# A nanobody on the strand and helices of TFB5

Our starting design is a 126-residue nanobody that sits against its target mostly through one long loop, CDR3. The target is general transcription and DNA repair factor IIH subunit TFB5, from Microstromatales incertae sedis. All structures and binding changes here are computed, and none has been confirmed by measurement.

Target sequence: MRAIRSTLLTCDAALKQLLLSLEESRPNNARFVIEDLDETHLLVDSSMVDEIRSLLQEELDKNSWSLQEGA

Starting nanobody: QVQLVESGGGSVQAGGSLRLSCAASGNISSIYVMGWFRQAPGKEREGVAALLRSSGTPYYADSVKGRFTVSLDNAKNTVYLQMNSLKPEDTALYYCAAGILLLDEPTLKESDYEYWGQGTQVTVSA

Co-folded model of the target and the binder:
């Protein structure tokens, strides 16, 4: 078994909470958080860093995501 | 949507100084790191300097350390690059960049930055 390489992810607190929310909706084999360290730091799977960036970029590009709630 | 607008480029003689500015606007609350990159003709774009928005901690490429200073005015959401002791090899198109997160030690890699300005030209003559 290989050791999982980890990467320290640093961002503001609001973005960290968004990222945690996005992870919650993923299947277990696609999750990437190894440890929640503090308000602005996460330890993440190094093999997932490109996917994490893509996931965040996609979500930030969806300005109207919250409009699905309707009027 | 974040817009970055660079200014302050120009021509100087070797040994001179210039200060670049980069004003950030739009949805800037999530920006965590701001940085400067440069691209000389026929070369790949390279990282020059970066600064963490929250702590003010700066990072520099070895080629500019001691000569360039990056700083931030949080009230204006503007990052500056003070360039002293300029050399002809500093001639390049300088880009402002902004990222929403940092992975491990700050690397001056393009892939760490989501938003980019259009660039401002710096020319240093011998």
């Amino acid at each position: 078994m290989r050791a999982i390489r980890s990467t320290l992810l640093t961002c503001d607190a609001a973005l960290k909470q968004l990222l945690l929310s996005l992870e919650e909706s993923r299947p277990n084999n696609a999750r990437f958080v190894i440890e929640d360290l503090d308000e602005t730091h996460l330890l993440v799977d190094s093999s997932m860093v490109d996917e994490i960036r893509s996931l965040l970029q996609e979500e930030l590009d969806k300005n109207s995501w919250s409009l699905q709630e309707g009027a | 949507q974040v817009q970055l607008v660079e200014s302050g480029g120009g021509s100087v003689q070797a040994g001179g100084s210039l200060r670049l500015s980069c004003a950030a606007s739009g949805n800037i609350s999530s920006i965590y790191v701001m940085g400067w990159f440069r691209q000389a003709p026929g070369k790949e774009r390279e990282g020059v300097a970066a600064l963490l928005r929250s702590s003010g901690t700066p990072y520099y490429a070895d080629s500019v350390k001691g000569r360039f200073t990056v700083s931030l005015d949080n009230a204006k959401n503007t990052v500056y690059l003070q360039m002293n002791s300029l050399k002809p090899e500093d001639t390049a198109l300088y880009y402002c960049a902004a990222g929403i997160l940092l992975l491990d030690e700050p690397t001056l890699k393009e892939s760490d930055y989501e938003y980019w300005g259009q660039g401002t030209q710096v020319t240093v003559s011998a």

Numbering runs sequentially along each chain, with no antibody scheme applied. The nanobody's Leu102 and Asp104 pair their backbones with Thr10 and Leu8 of a target strand. Beside them, the nanobody's Ile100, Leu101 and Leu103 cover largely hydrophobic surface on that strand and the neighbouring helices. Its Asp112 and Glu114 form salt bridges with the target's Arg53, and Tyr32, in CDR1, rests on the target's Thr10 and Cys11.

Every edit is to the nanobody, and each mutant is built on the running best and compared with it.

## CDR3 along the target strand

How do Leu103 to Tyr, Asp104 to Asn and Asp112 to Gly change affinity? They are predicted to lower it sharply. In the start, Leu103 lies against the target's Thr7, Leu9 and Val49, while Asp104's side chain hydrogen bonds to the backbone of Leu8. The mutant cannot be placed reliably. A bulkier ring, a weaker hydrogen bond acceptor and the missing charge at 112 could each contribute.

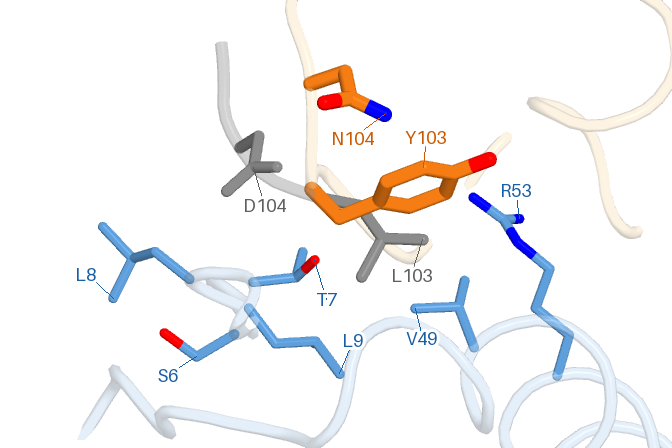
Leu103 to Tyr and Asp104 to Asn near target Thr7, Leu8, Leu9 and Val49, with old side chains gray, new ones orange and the target blue. Here and below, any dashes link polar atoms that lie close in one sampled model; the description keeps to bonds found in a majority of the models.

Which direction does binding move with Leu101 to Glu, Asp104 to Glu and Ser111 to Ala? Steeply downward in the prediction. Leu101 covers the target's Leu9 and Arg53, and Ser111 only grazes Arg53. No dependable pose emerges, perhaps because a charge at 101 suits that greasy surface poorly, or because the longer Glu104 overshoots the target's backbone.

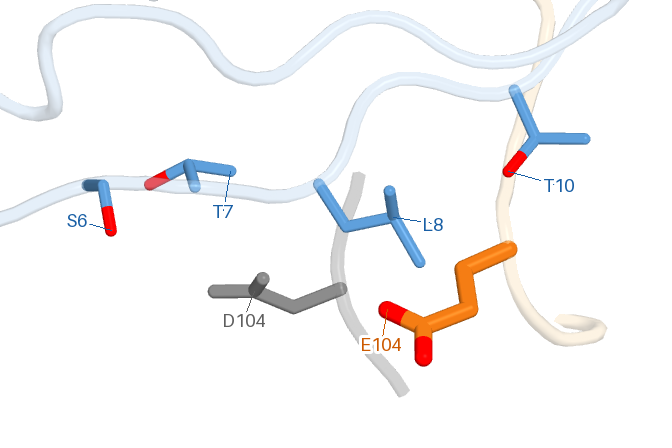
Asp104 to Glu, laid onto the earlier pose, beside target Thr7, Leu8 and Thr10.

What happens to binding with Leu101 to Phe and Glu105 to Asp? It is predicted to go up. Phe101 keeps the contacts with the target's Leu9 and Arg53 and also reaches Leu56, while neither residue at 105 touches the target steadily. A ring covering more hydrophobic surface is the plausible explanation, though the edits are not tested apart. Both carry forward into the new running best.

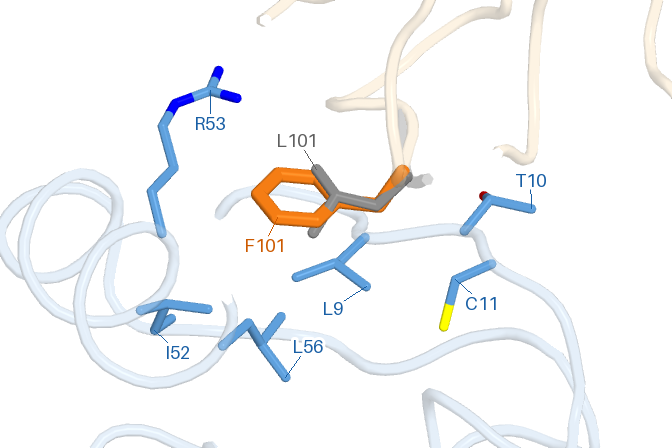
Leu101 to Phe among target Leu9, Ile52, Arg53 and Leu56.

## The target's Arg53 and the CDR1 side

How do Asp112 to Thr and Glu114 to Asp change affinity? They lower it in the model. Asp112 now only brushes the target's Arg53, whereas Thr112 hydrogen bonds to it through the backbone. Asp114 keeps the salt bridge and adds some packing. These contacts do not explain the drop, although less negative charge near the arginine might.

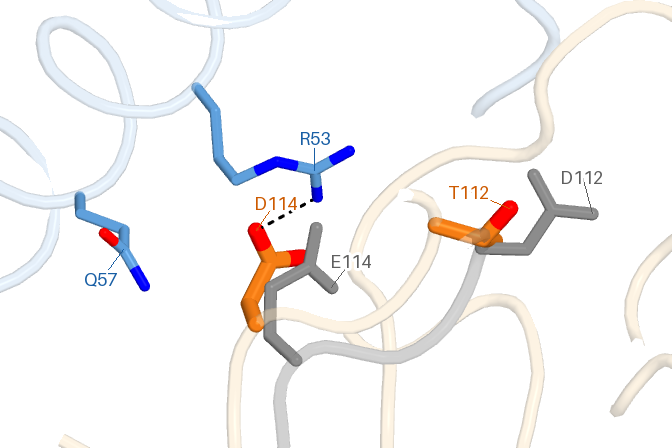
Asp112 to Thr and Glu114 to Asp near target Arg53 and Gln57.

Which way does binding move with Tyr32 to Arg, Phe101 to Tyr and Asp104 to Asn? Far downward, by prediction. In the running best, Tyr32 lies across the target's Thr10, Cys11 and Asp12. The mutant has no trustworthy pose. It may suffer from losing that ring, from burying a hydroxyl at 101, or from giving up the carboxylate at 104.

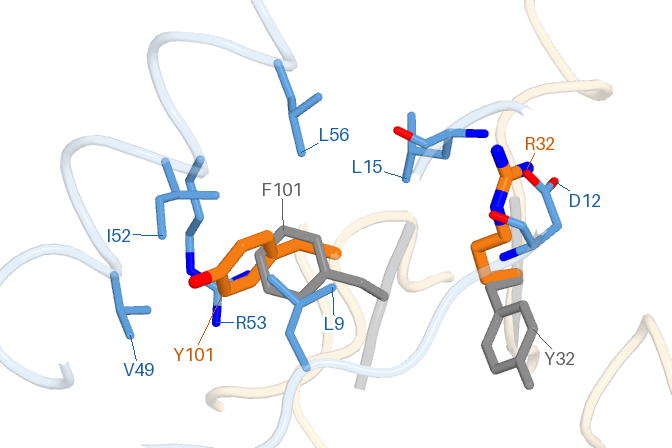
Tyr32 to Arg and Phe101 to Tyr, laid onto the earlier pose, near target Leu9, Asp12, Arg53 and Leu56.

What happens with Gly26 to Phe, Ser29 to Leu and Tyr32 to Leu? Predicted binding goes down. Position 26 stays clear of the target, and 29 remains marginal, losing a faint touch on Trp65. Leu32 holds the target's Thr10 and Cys11 but misses Asp12, which suggests that the broader tyrosine covers this patch better.

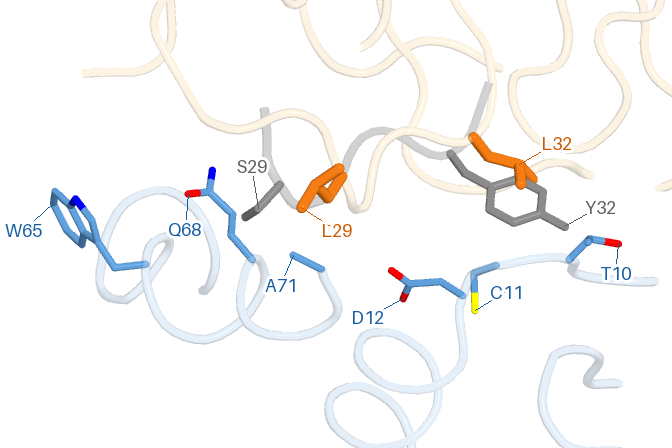
Ser29 to Leu and Tyr32 to Leu near target Thr10, Cys11, Asp12 and Trp65.

How do Tyr32 to Leu, Leu103 to Glu and Asp104 to Glu affect affinity? The model lowers it greatly. Leu103 had been resting on the target's Thr7 and Val49, with Asp104 bonded to Leu8, and now the pose is uncertain. The previous mutant kept its pose with Leu32, so suspicion falls on the glutamates, one of which puts a charge against hydrophobic surface.

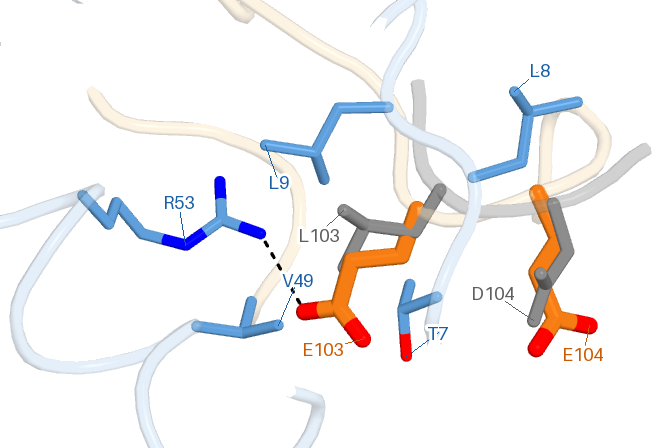
Leu103 to Glu and Asp104 to Glu beside target Thr7, Leu8, Leu9 and Val49.

## The helical face around the target's Leu15 and Leu60

Which direction does binding move with Ser30 to Phe, Ile100 to Leu and Ser111 to Glu? Upward, the model says. Ser30 meets only the target's Leu60, but Phe30 spreads over Ala14, Leu15 and Leu18 as well. Leu100 keeps Leu56 and Leu60 while letting go of Leu15. Glu111 retains the backbone hydrogen bond that Ser111 makes to the target's Arg53 in the running best. The ring's extra coverage may be what helps, and all three edits carry forward.

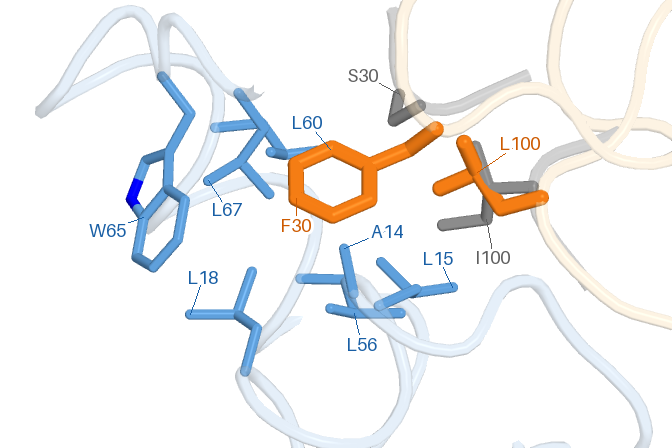
Ser30 to Phe and Ile100 to Leu against target Ala14, Leu15, Leu18, Leu56 and Leu60.

What happens with Met34 to Leu, Pro58 to Thr and Glu114 to Asp? Predicted binding stays about where it is. Positions 34 and 58 have no lasting contact before or after, and Asp114 preserves the salt bridge to the target's Arg53. Either acid seems able to do that job. The running best is unchanged.

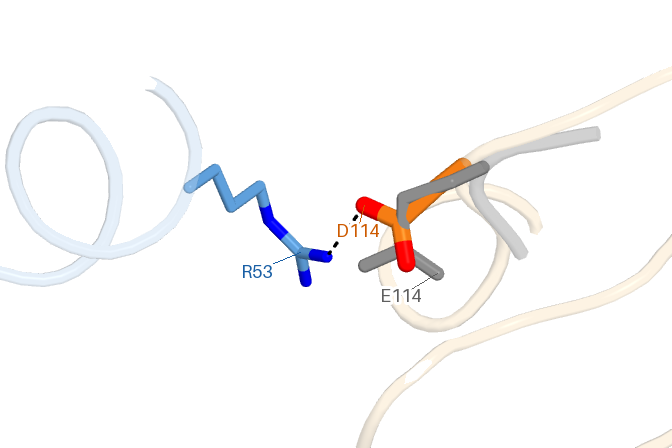
Glu114 to Asp beside target Arg53.

How do Phe30 to Ser and the nanobody's own Arg53 to Ala change affinity? They are expected to lower it. The nanobody's position 53, in CDR2, makes no steady contact either way. Ser30 merely skims the target's Asp12, Leu15 and Leu60, and the nanobody's Tyr115 loses a hydrogen bond to the target's Gln57. Reduced packing on the helices is a reasonable suspect.

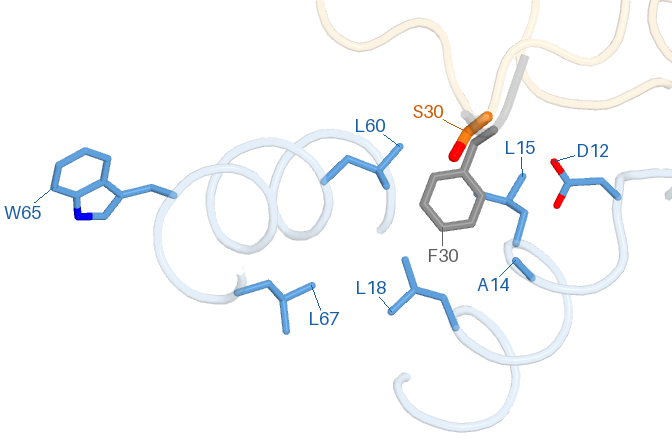
Phe30 to Ser near target Asp12, Ala14, Leu15, Leu18 and Leu60.

Where does binding go with Val33 to Ala, Asp112 to Thr and Glu114 to Asp? Downward in the prediction. Position 33 stays off the target, 112 still just grazes the target's Arg53, and the salt bridge from 114 survives. The nanobody's Tyr32 slips off the target's Asp12, while Tyr115 gains packing on Gln57. Such small shifts offer no clear explanation.

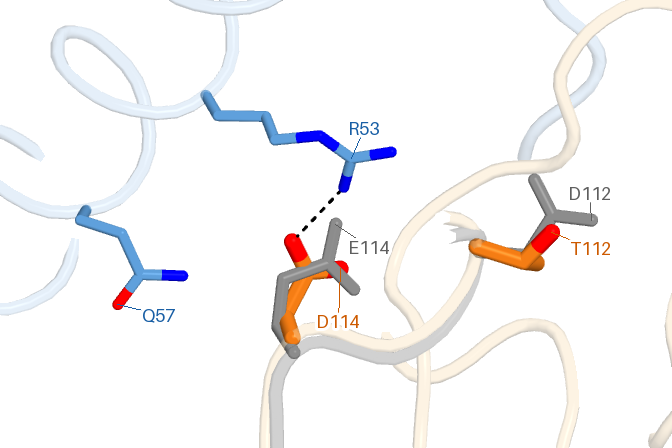
Asp112 to Thr and Glu114 to Asp next to target Arg53 and Gln57.

What happens with Phe30 to Ser and Asp112 to Thr? Modelled binding falls a long way. Ser30 gives up the ring's hydrophobic contacts for a faint touch on the target's Asp12, and Thr112 is as peripheral as Asp112. The uncovered helical patch probably contributes in this setting, but the two edits cannot be separated.

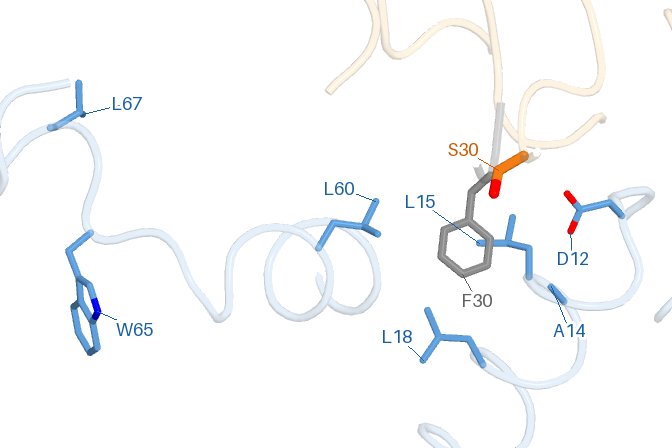
Phe30 to Ser beside target Asp12, Leu15, Leu18 and Leu60.

## Where CDR1 and CDR3 meet the target

How do Tyr32 to Asn, Phe101 to Trp and Glu114 to Thr change affinity? They are predicted to cut it severely. In the running best, Phe101 nestles among the target's Leu9, Cys11, Ile52, Arg53 and Leu56. Tryptophan may be too large there, Asn32 offers less surface than tyrosine, and Thr114 cannot form a salt bridge. With no reliable pose, the causes stay entangled.

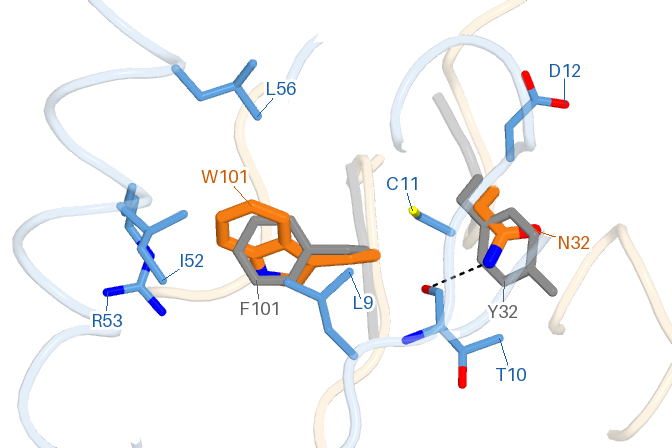
Tyr32 to Asn and Phe101 to Trp near target Leu9, Cys11, Asp12, Ile52 and Leu56.

Which direction does binding move with Tyr32 to Leu, Leu100 to Gln and Tyr115 to Asp? Sharply downward in the model. Leu32 retains only the target's Thr10, polar Gln100 trades firm packing on Leu56 and Leu60 for glancing contacts, and Asp115 loses the bond to Gln57. The nanobody's Leu103 gains the target's Leu9, and its Asp112 forms a salt bridge with Arg53, but these apparently cannot offset the losses.

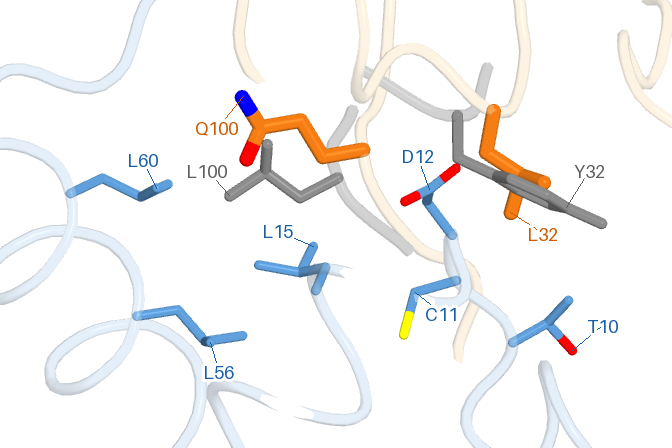
Tyr32 to Leu and Leu100 to Gln near target Thr10, Cys11, Leu15, Leu56 and Leu60.

What happens with Phe30 to Ile, Leu103 to Gln and Asp112 to Val? Predicted binding drops heavily. Ile30 reaches the target's Leu15 and Leu60 but not Ala14 or Leu18. Gln103 stays on Val49 but leaves Thr7, and both it and the backbone of Val112 hydrogen bond to the target's Arg53. The nanobody's Tyr32 loses Asp12, and Tyr115 loses its bond to Gln57. The new polar contacts seem a poor exchange for the lost packing.

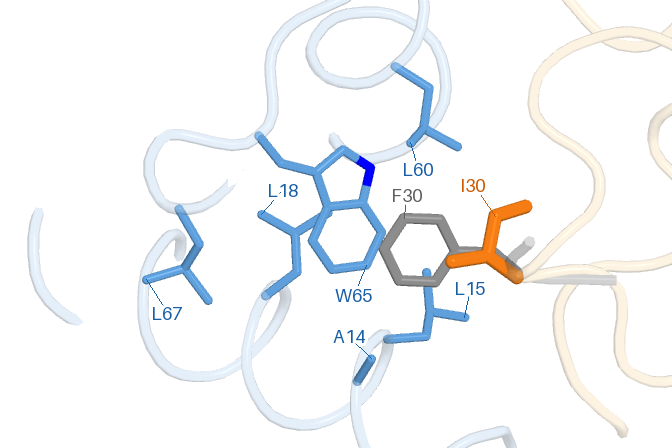
Phe30 to Ile against target Ala14, Leu15, Leu18 and Leu60.

How do Phe30 to Ser, Pro106 to Lys and Asp112 to Thr change affinity? They are predicted to raise it, and all three carry forward. Ser30 again only skims the helical patch, position 112 remains marginal, and Tyr115 loses its bond to the target's Gln57. However, the nanobody's Asp105 gains a hydrogen bond to the target's Thr10, and Glu114 now packs against Arg53.

The same mutant without Lys106 did far worse in the prediction, so that edit makes the difference here, although neither proline nor lysine contacts the target steadily. Removing the rigid proline may let CDR3 settle more closely against the strand.

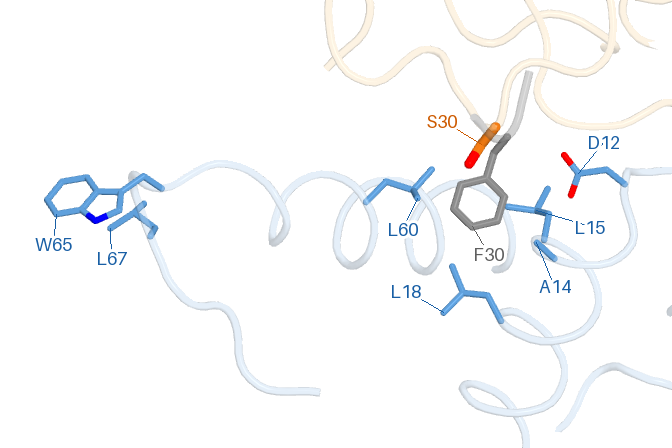
Phe30 to Ser near target Asp12, Leu15, Leu18 and Leu60.

## The whole interface

That mutant is the overall best, with a confidently modelled interface and far better predicted binding than the start. It carries Ile100 to Leu, Leu101 to Phe, Glu105 to Asp, Pro106 to Lys, Ser111 to Glu and Asp112 to Thr, with position 30 back at serine. At the rim, its Gln1 and Asn27 hydrogen bond to the target's Asp61 and Leu60.

Final nanobody: QVQLVESGGGSVQAGGSLRLSCAASGNISSIYVMGWFRQAPGKEREGVAALLRSSGTPYYADSVKGRFTVSLDNAKNTVYLQMNSLKPEDTALYYCAAGLFLLDDKTLKEETYEYWGQGTQVTVSA

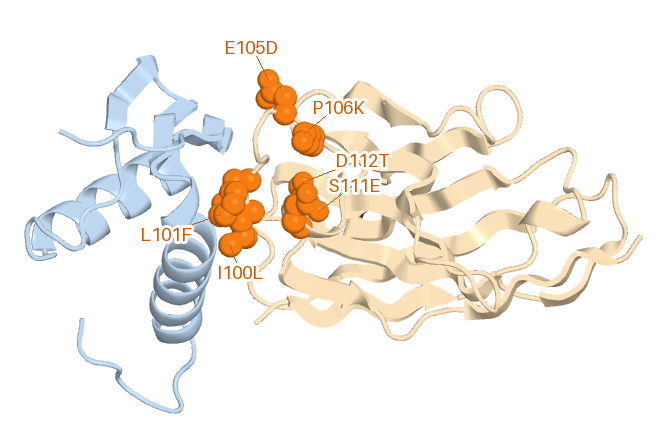
The final complex, with the target pale blue, the nanobody pale orange and side chains that differ from the start as orange spheres.

The predictions favor a binder that pairs its backbone with the target's Leu8 and Thr10 through positions 104 and 102, with aspartate at 104 adding a side-chain bond. Around that strand they favor hydrophobic side chains: leucine at 100 for the target's Leu56 and Leu60, phenylalanine at 101 between Leu9 and the helix, and leucine at 103 for Thr7 and Val49. They also favor Tyr32 over the target's Thr10 to Asp12, and an acid at 114 facing Arg53. Phe30 appears useful but dispensable when Lys106 accompanies Thr112.

The changes to avoid, on these predictions, are polar or charged residues at 100, 101 and 103, rings larger than phenylalanine at 101, and replacements for Tyr32 or Asp104. Each was tried only alongside other edits, so the pattern is firmer than the case against any one substitution.